Let us begin with a methionine, a greasy, flexible side chain on a helix otherwise rich in charged residues. It belongs to our target, the nucleoside triphosphatase YtkD from Bacillales, and we approach it with a 66-residue minibinder. Every structure here, and every gain, loss or tie, is a computational estimate rather than a measurement.

The target sequence is: MHEFRDYYGHRVRLAFTADPFSPSPGHVWVICRYGGQWLLTDHPRRGLEFPGGKVEEGETAAEAAAREVMEETGGIVGRLEYIGQYEVEPDIVKNMYFADIAALVERGSYLETNGPVLLEELPDDIRADSRFSYLMKDDVLALSLLELRRRGWID

The starting binder is: MRERFRFRSLFFFDPDATREEIIRTMKERLERVRRDFLENGSMSASMLRRYFLLLDFLRALERQRR

Structure prediction before any mutation:
Amino acid sequence: MHEFRDYYGHRVRLAFTADPFSPSPGHVWVICRYGGQWLLTDHPRRGLEFPGGKVEEGETAAEAAAREVMEETGGIVGRLEYIGQYEVEPDIVKNMYFADIAALVERGSYLETNGPVLLEELPDDIRADSRFSYLMKDDVLALSLLELRRRGWID
Amino acid sequence: MRERFRFRSLFFFDPDATREEIIRTMKERLERVRRDFLENGSMSASMLRRYFLLLDFLRALERQRR
């Protein structure tokens, strides 16, 4: 169990276990890989971030994860792994996933975002990099990357 | 924790699938959703949005050459 504050000072709890805070998370967040690169989306106001969003009526969190990746990046998920869950005070609960992308499809529109961005490497100090969304600038990303490394899913 | 939902979800595909296999799977899933709608006479707004998202991807894949 980890506790820290996000970019705006909200309390966050995070665990790399099954449903530590809710069996019915309202949101998803997906760390995506495509061909050895990181697949992000370019949000017009926030900047570069991993895809995510709300779980809609009639879909599971895993289904929402695959859908959000398609909508925001054009990525077709091949493999999806649950890694953990985090809670942002007071009511936001998000499932975290790791996704291997099977295909990347160029779309005419990505609606809410400017579409995919592929990076061979993430910067050493994302907090100091103005290209990145505030959603990438707290311990959620840092801890998730360590956990992915611990599981042997990334180098 | 690894999970495969291909046969139960519109948006999960075989990680080893070829482009042609992905296209074929999308066509099969779109047809199944259409058939279920015709049999049951209704479709939720959420399912309709997901149907059109999948259709948009199928069109894009068919438009792009190998």
């Amino acid at each position: 169990m980890h506790e820290f504050r996000d970019y705006y000072g909200h309390r966050v709890r995070l665990a790399f276990t099954a449903d530590p805070f809710s069996p019915s998370p309202g949101h998803v967040w997906v760390i995506c890989r495509y061909g050895g690169q990181w697949l992000l989306t370019d949000h017009p106001r926030r900047g570069l971030e991993f895809p995510g969003g709300k779980v809609e009526e009639g879909e599971t969190a895993a289904e929402a994860a695959a859908r959000e990746v398609m909508e925001e990046t054009g990525g077709i998920v091949g493999r999806l792994e649950y890694i953990g869950q985090y809670e942002v005070e007071p009511d936001i609960v998000k499932n975290m996933y790791f996704a291997d992308i099977a295909a990347l499809v160029e779309r005419g529109s990505y609606l809410e975002t400017n579409g995919p961005v592929l990076l061979e490497e993430l910067p050493d100090d994302i907090r100091a990099d103005s290209r990145f969304s505030y959603l990438m600038k707290d311990d959620v990303l840092a801890l998730s990357l360590l956990e992915l490394r611990r599981r042997g899913w990334i180098d | 924790m690894r999970e495969r939902f291909r046969f139960r979800s519109l948006f999960f595909f075989d990680p080893d699938a070829t482009r042609e296999e992905i296209i074929r799977t999308m066509k099969e899933r779109l047809e199944r959703v259409r058939r279920d709608f015709l049999e049951n006479g209704s479709m939720s707004a959420s399912m309709l949005r997901r149907y059109f998202l999948l259709l948009d991807f199928l069109r894009a894949l068919e438009r792009q050459r190998r």

That methionine is the target's Met70, which forms a hydrophobic patch with Ile76 and Val105. Glutamates lie to one side and Arg107 to another. The binder meets this surface mainly through a loop around its Phe13 and through its second helix. We compare each candidate with the template, the best design so far. Substitutions are always in the binder.

First, D56N renders the binder less potent, by prediction. Its Asp56 forms a salt bridge with the target's Arg107, whereas asparagine, similar in shape but neutral, finds no steady partner. The charge seems to be what counts.

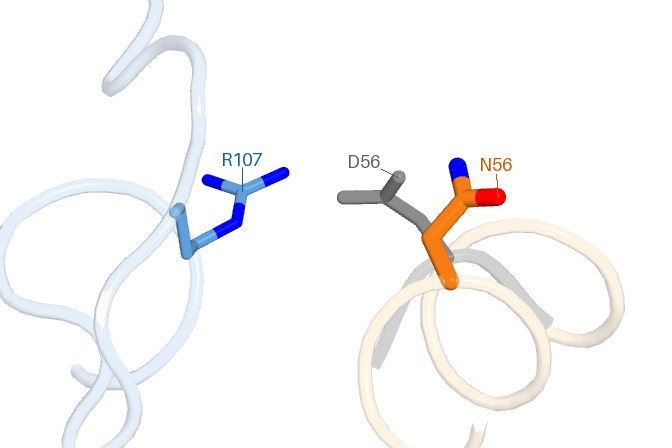
D56N beside Arg107, with the old side chain in gray, the new one in orange and target residues in blue. In every panel, a dashed line is a polar contact in that particular model; the description keeps to bonds found in a majority of the models.

With R2F, F5L, R49M and L61R together, predicted binding deteriorates sharply, and no reliable complex emerges. The binder gives up the arginines that pair with the target's Glu81 and Glu56, and puts a charge where it touched Val105. Any of these could contribute.

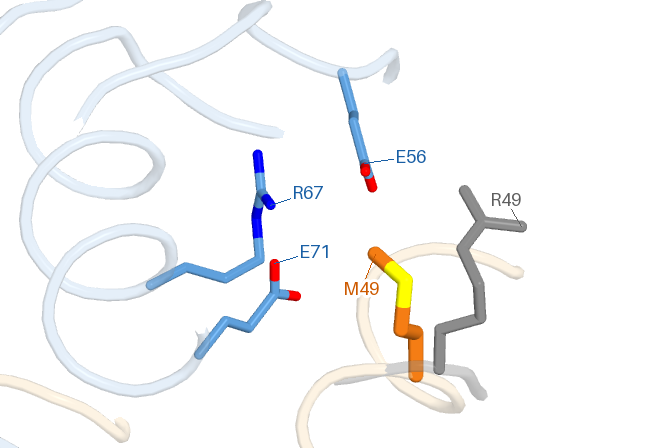
R49M with the target's Glu56, Arg67 and Glu71.

With F13P in place, the binder is predicted to fall far short of the template. Its Phe13 rests on the target's Ile76 and makes a backbone hydrogen bond with Val77, in a strand. Proline lacks both the aromatic ring and the backbone NH, which may be why this candidate cannot be placed with confidence.

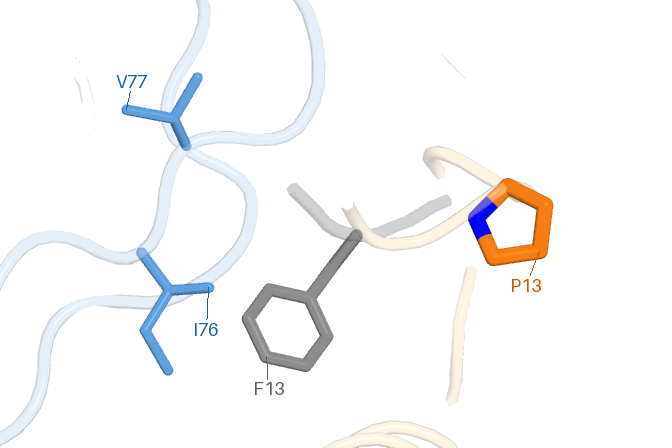
F13P laid onto the earlier design's pose, with the target's Ile76 and Val77.

The expected effect of L53M on affinity is detrimental. The binder's Leu53 lies against the target's Glu71, and methionine reaches Arg67 and Met70 as well. The contacts do not explain the loss, but they remind us that touching more need not mean fitting better.

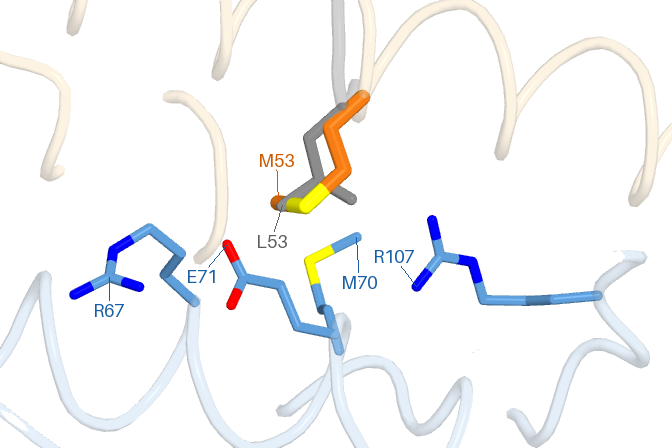
L53M with the target's Arg67, Met70, Glu71 and Arg107.

After F13L, the binder likely holds on far more loosely, with no dependable pose. Leucine is hydrophobic and can still make backbone hydrogen bonds, so we infer that the phenylalanine ring itself matters against the target's Ile76.

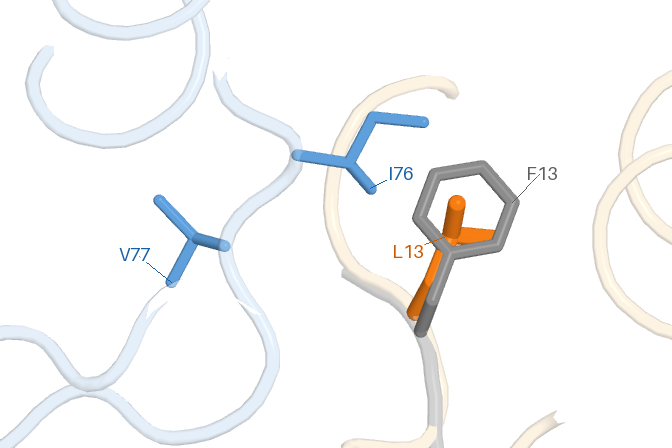
F13L with the target's Ile76 and Val77.

For F13Y, R49K, L53M and F57R, we compute much weaker binding and no convincing complex. The binder's Phe57 covered the target's hydrophobic patch, an awkward place for arginine. But this candidate also alters the sensitive Phe13 and includes the unfavorable L53M, so we cannot assign blame.

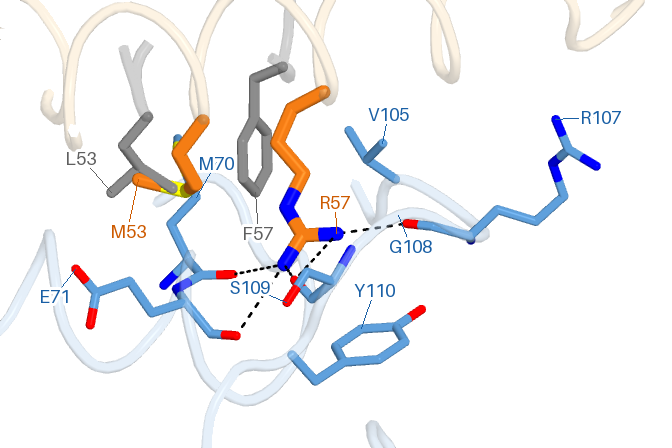
F57R and L53M amid the target's Met70, Glu71, Val105 and Arg107 through Tyr110.

Combining M1F, R8F, R49L and L53N renders the binder far less potent in the model, and its position becomes uncertain. The first two residues had little hold on the target. The others cost the salt bridge to Glu56 and make the side chain facing Glu71 polar, which seem the likelier causes.

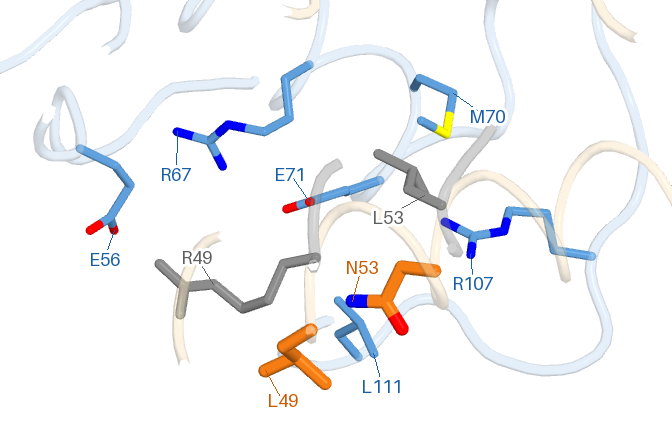
L53N and R49L near the target's Glu56, Arg67, Met70 and Glu71.

Modelled binding after R50L deteriorates. The binder's Arg50 bridges to the target's Glu59 and Glu63 and hydrogen bonds to the Gly58 backbone. Leucine only leans on Arg67, and although the binder's Leu61 now reaches Ile76, this acidic corner appears to want a positive charge.

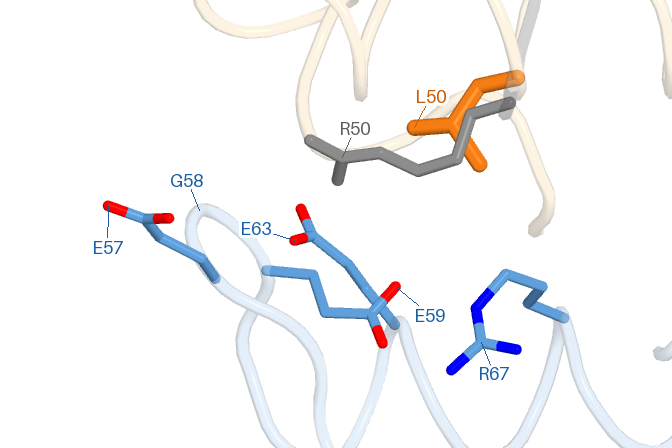
R50L with the target's Glu57, Gly58, Glu59, Glu63 and Arg67.

With E3M, F13Y, D14L and L53I in place, the binder is expected to underperform the template badly. Glu3 and Asp14 had hardly any contact to lose, which casts suspicion on the residues facing the target's Ile76 and Glu71. Without a trustworthy pose, we can go no further.

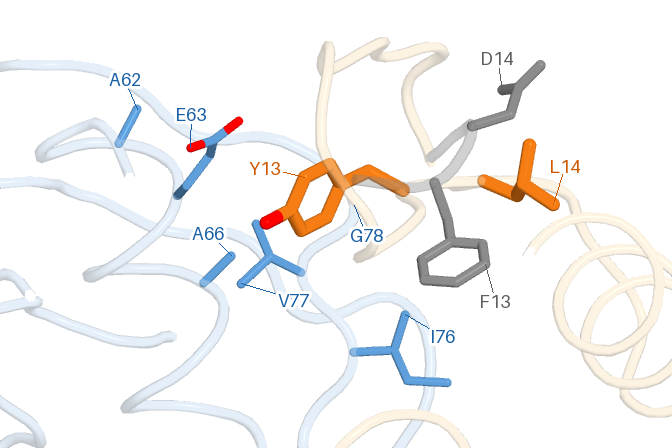
F13Y and D14L near the target's Glu63, Ala66, Ile76, Val77 and Gly78.

The predicted effect of F57V on affinity is strongly beneficial, and this becomes our template. Phenylalanine touched the target's Met70, Gly74, Ile76, Val105 and Arg107, while valine keeps just the hydrophobic Met70, Ile76 and Val105. Meanwhile the binder's Leu53 and Leu54 reach Met70, and its Ser46 hydrogen bonds to Glu56. Plausibly the ring was too bulky, and valine lets the helix settle.

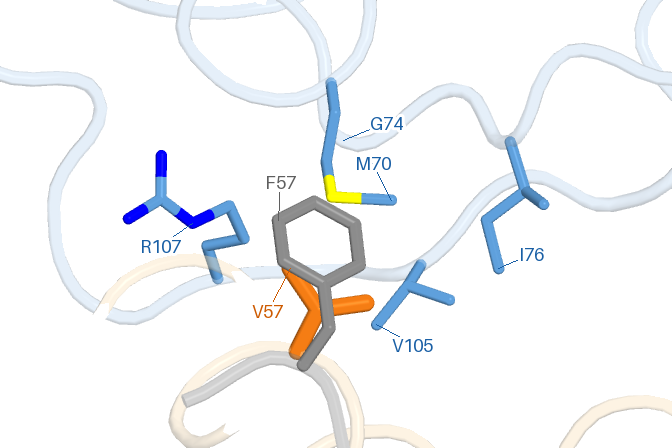
F57V with the target's Met70, Gly74, Ile76, Val105 and Arg107.

After R19V, R49Y, L53D and V57F, the binder likely binds far more loosely, and no clear pose survives. The bulky ring returns, the salt bridge to the target's Glu56 is forfeited, and an aspartate faces Met70 and the like-charged Glu71. Each is a reasonable suspect.

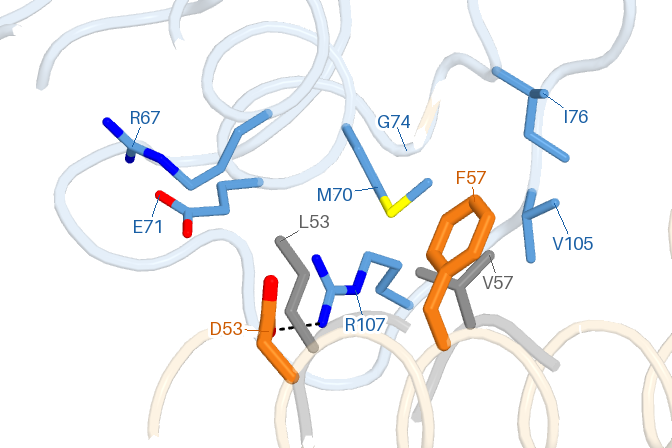
V57F and L53D with the target's Arg67, Met70, Glu71, Ile76 and Val105.

For F12H, computed binding is essentially unaltered, so the template stays. Histidine leaves the target's Ala62, Glu63 and Ala66, keeps Val77 and Leu80, and hydrogen bonds to the Gly78 backbone. The binder's Pro15 and Ile22 also pick up contacts, so gains and losses may cancel.

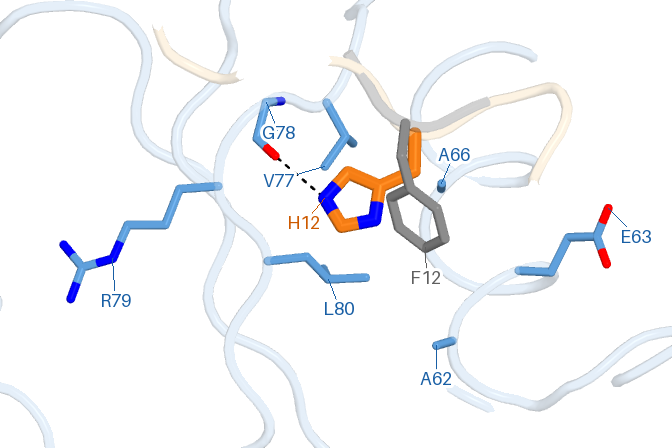
F12H with the target's Ala62, Glu63, Ala66 and Val77 through Leu80.

Q64M renders the binder less potent, according to the prediction. Its Gln64 hydrogen bonds to the backbone of the target's Glu106, which methionine cannot do. Methionine and the binder's Ala60 settle against Val105 instead, while Ser46 loses its bond to the Glu57 backbone. Hydrophobic contact seems a poor exchange here.

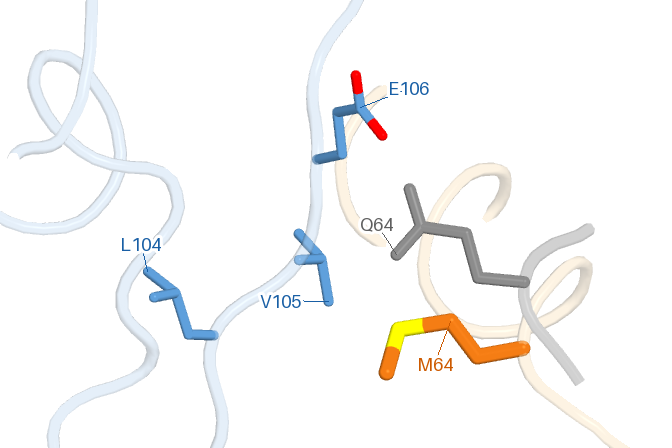
Q64M with the target's Leu104, Val105 and Glu106.

Predicted binding after F7L, R49M, D56M and Q64N deteriorates greatly. None of the new side chains holds the target steadily. The salt bridges to Glu56 and Arg107 vanish, as does the bond to Glu106, perhaps because asparagine is too short. The binder's Ser46 also releases Glu56, and these polar losses probably add up.

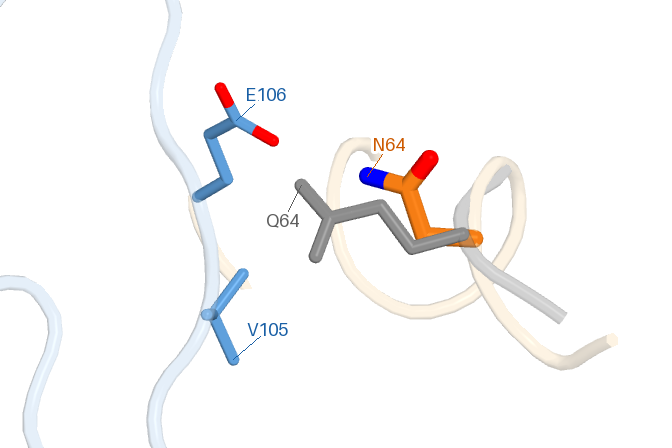
Q64N with the target's Val105 and Glu106.

With F11L, F12V, I22L and A60R in place, the binder is predicted to outbind the template, and we carry all four forward. Leu11 keeps the old ring's contacts with the target's Ala66, Arg67 and Met70, while Val12 retains only Val77. Leu22 rests on Ile76, and Arg60 lies along Val105 and Arg107, where their predecessors scarcely reached the target. The binder's Arg49 and Leu53 also meet Arg67, and its Arg50 pairs with Glu63, though Ser46 and Leu54 give up their contacts with Glu56 and Met70. Credit belongs to the set as a whole.

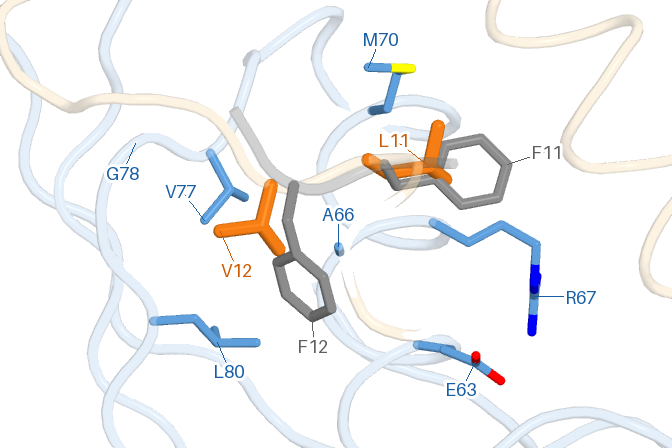
F11L and F12V with the target's Glu63, Ala66, Arg67, Met70, Val77 and Leu80.

The expected effect of F13R on affinity is severely detrimental. Arginine merely grazes the target's Gly78, abandoning Ile76 and the backbone bond to Val77. The binder shifts, and despite new contacts with Glu56 and Ala102, its Leu11 comes off the target's helix. Phe13 appears to anchor the whole loop.

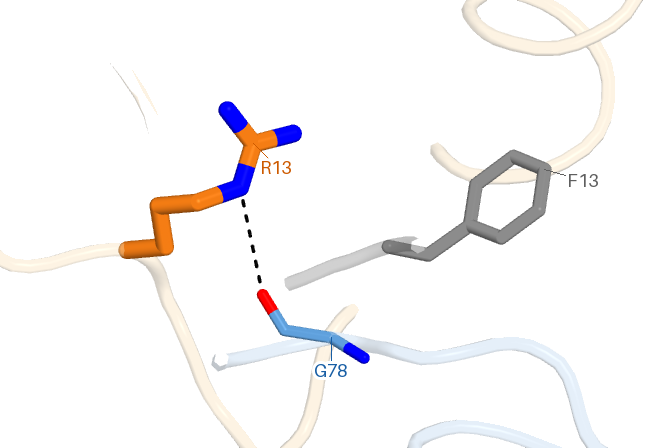
F13R and the target's Gly78, with the old binder laid onto the new pose.

After D56E, the binder likely binds as before, and we keep the aspartate. Glutamate preserves the salt bridge to the target's Arg107. Set beside D56N, this suggests that charge matters more than length.

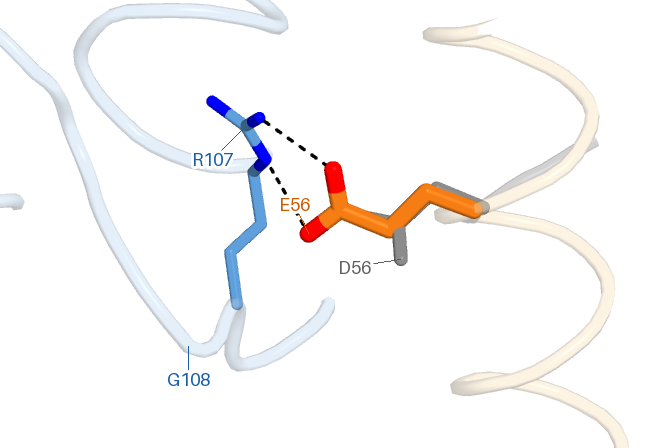
D56E with the target's Arg107 and Gly108.

For F7R, V12F, V57A and R60A, we compute weaker binding. Phe12 regains the target's Ala62, Ala66 and Leu80, but Ala57 keeps only Met70, and Ala60 no longer reaches Arg107. The binder's Leu61 takes up Ile76 as its Leu22 leaves, and its Arg50 loses Glu59. Alanine may underfill the patch, though no single substitution is isolated.

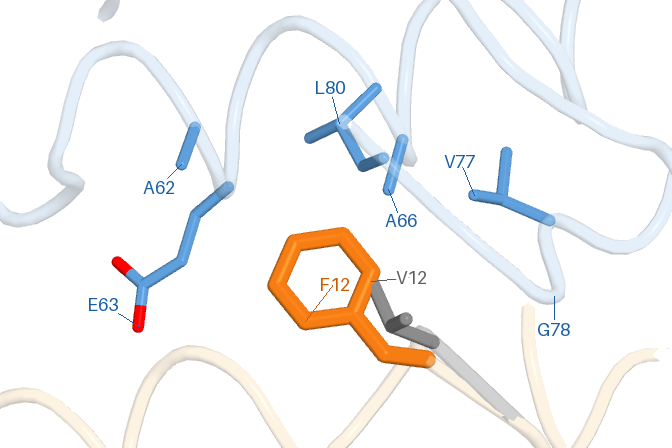
V12F with the target's Ala62, Glu63, Ala66, Val77, Gly78 and Leu80.

R8Q renders the binder neither more nor less potent in the model, and is not kept. Arginine only brushed the target's Glu63, and the glutamine's backbone hydrogen bond to it brings no evident gain.

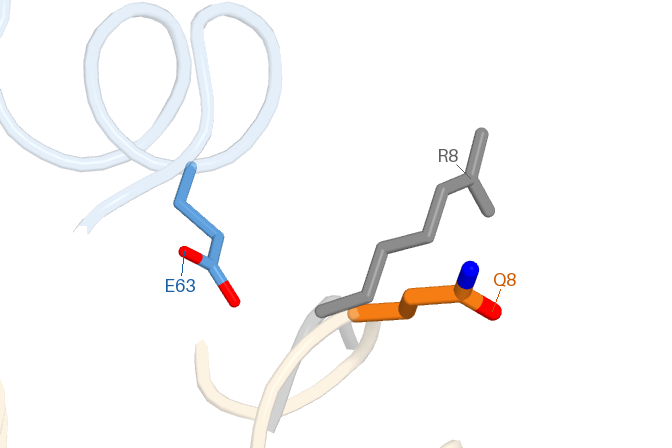
R8Q with the target's Glu63.

The best design therefore carries F57V together with F11L, F12V, I22L and A60R. It has a confidently modelled interface and is predicted to bind far better than the starting binder.

Its sequence is: MRERFRFRSLLVFDPDATREELIRTMKERLERVRRDFLENGSMSASMLRRYFLLLDVLRRLERQRR

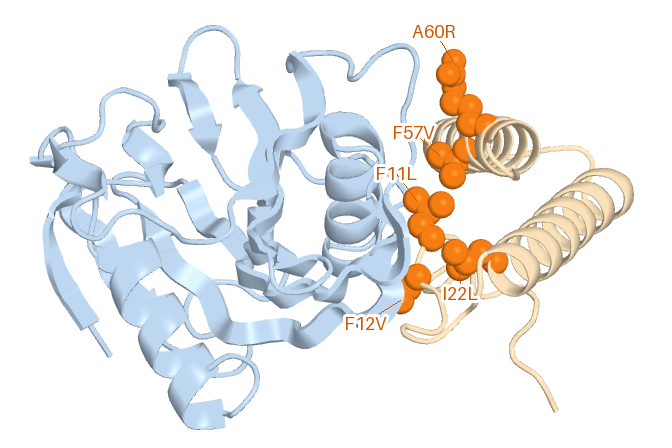
The whole final complex, with the target in pale blue, the binder in pale orange and side chains that differ from the start as orange spheres.

So what does this target want? The predictions favor phenylalanine at binder position 13, resting on the target's Ile76 with its backbone bonded to Val77. They favor a compact hydrophobic residue, valine, at 57, against Met70, Ile76 and Val105, and leucine over methionine at 53. Leu11, Val12, Leu22 and Arg60 are favored as a group, with some latitude at 12.

Around that core, they favor a positive charge at binder position 50 for the target's Glu59 and Glu63, a negative charge at 56 for Arg107, and glutamine at 64 for the Glu106 backbone. Arg49, facing Glu56 and Glu71, looks worth keeping, though it is never changed alone. What they disfavor is replacing Phe13, crowding position 57 with a ring, and trading those salt bridges and hydrogen bonds for hydrophobic contact.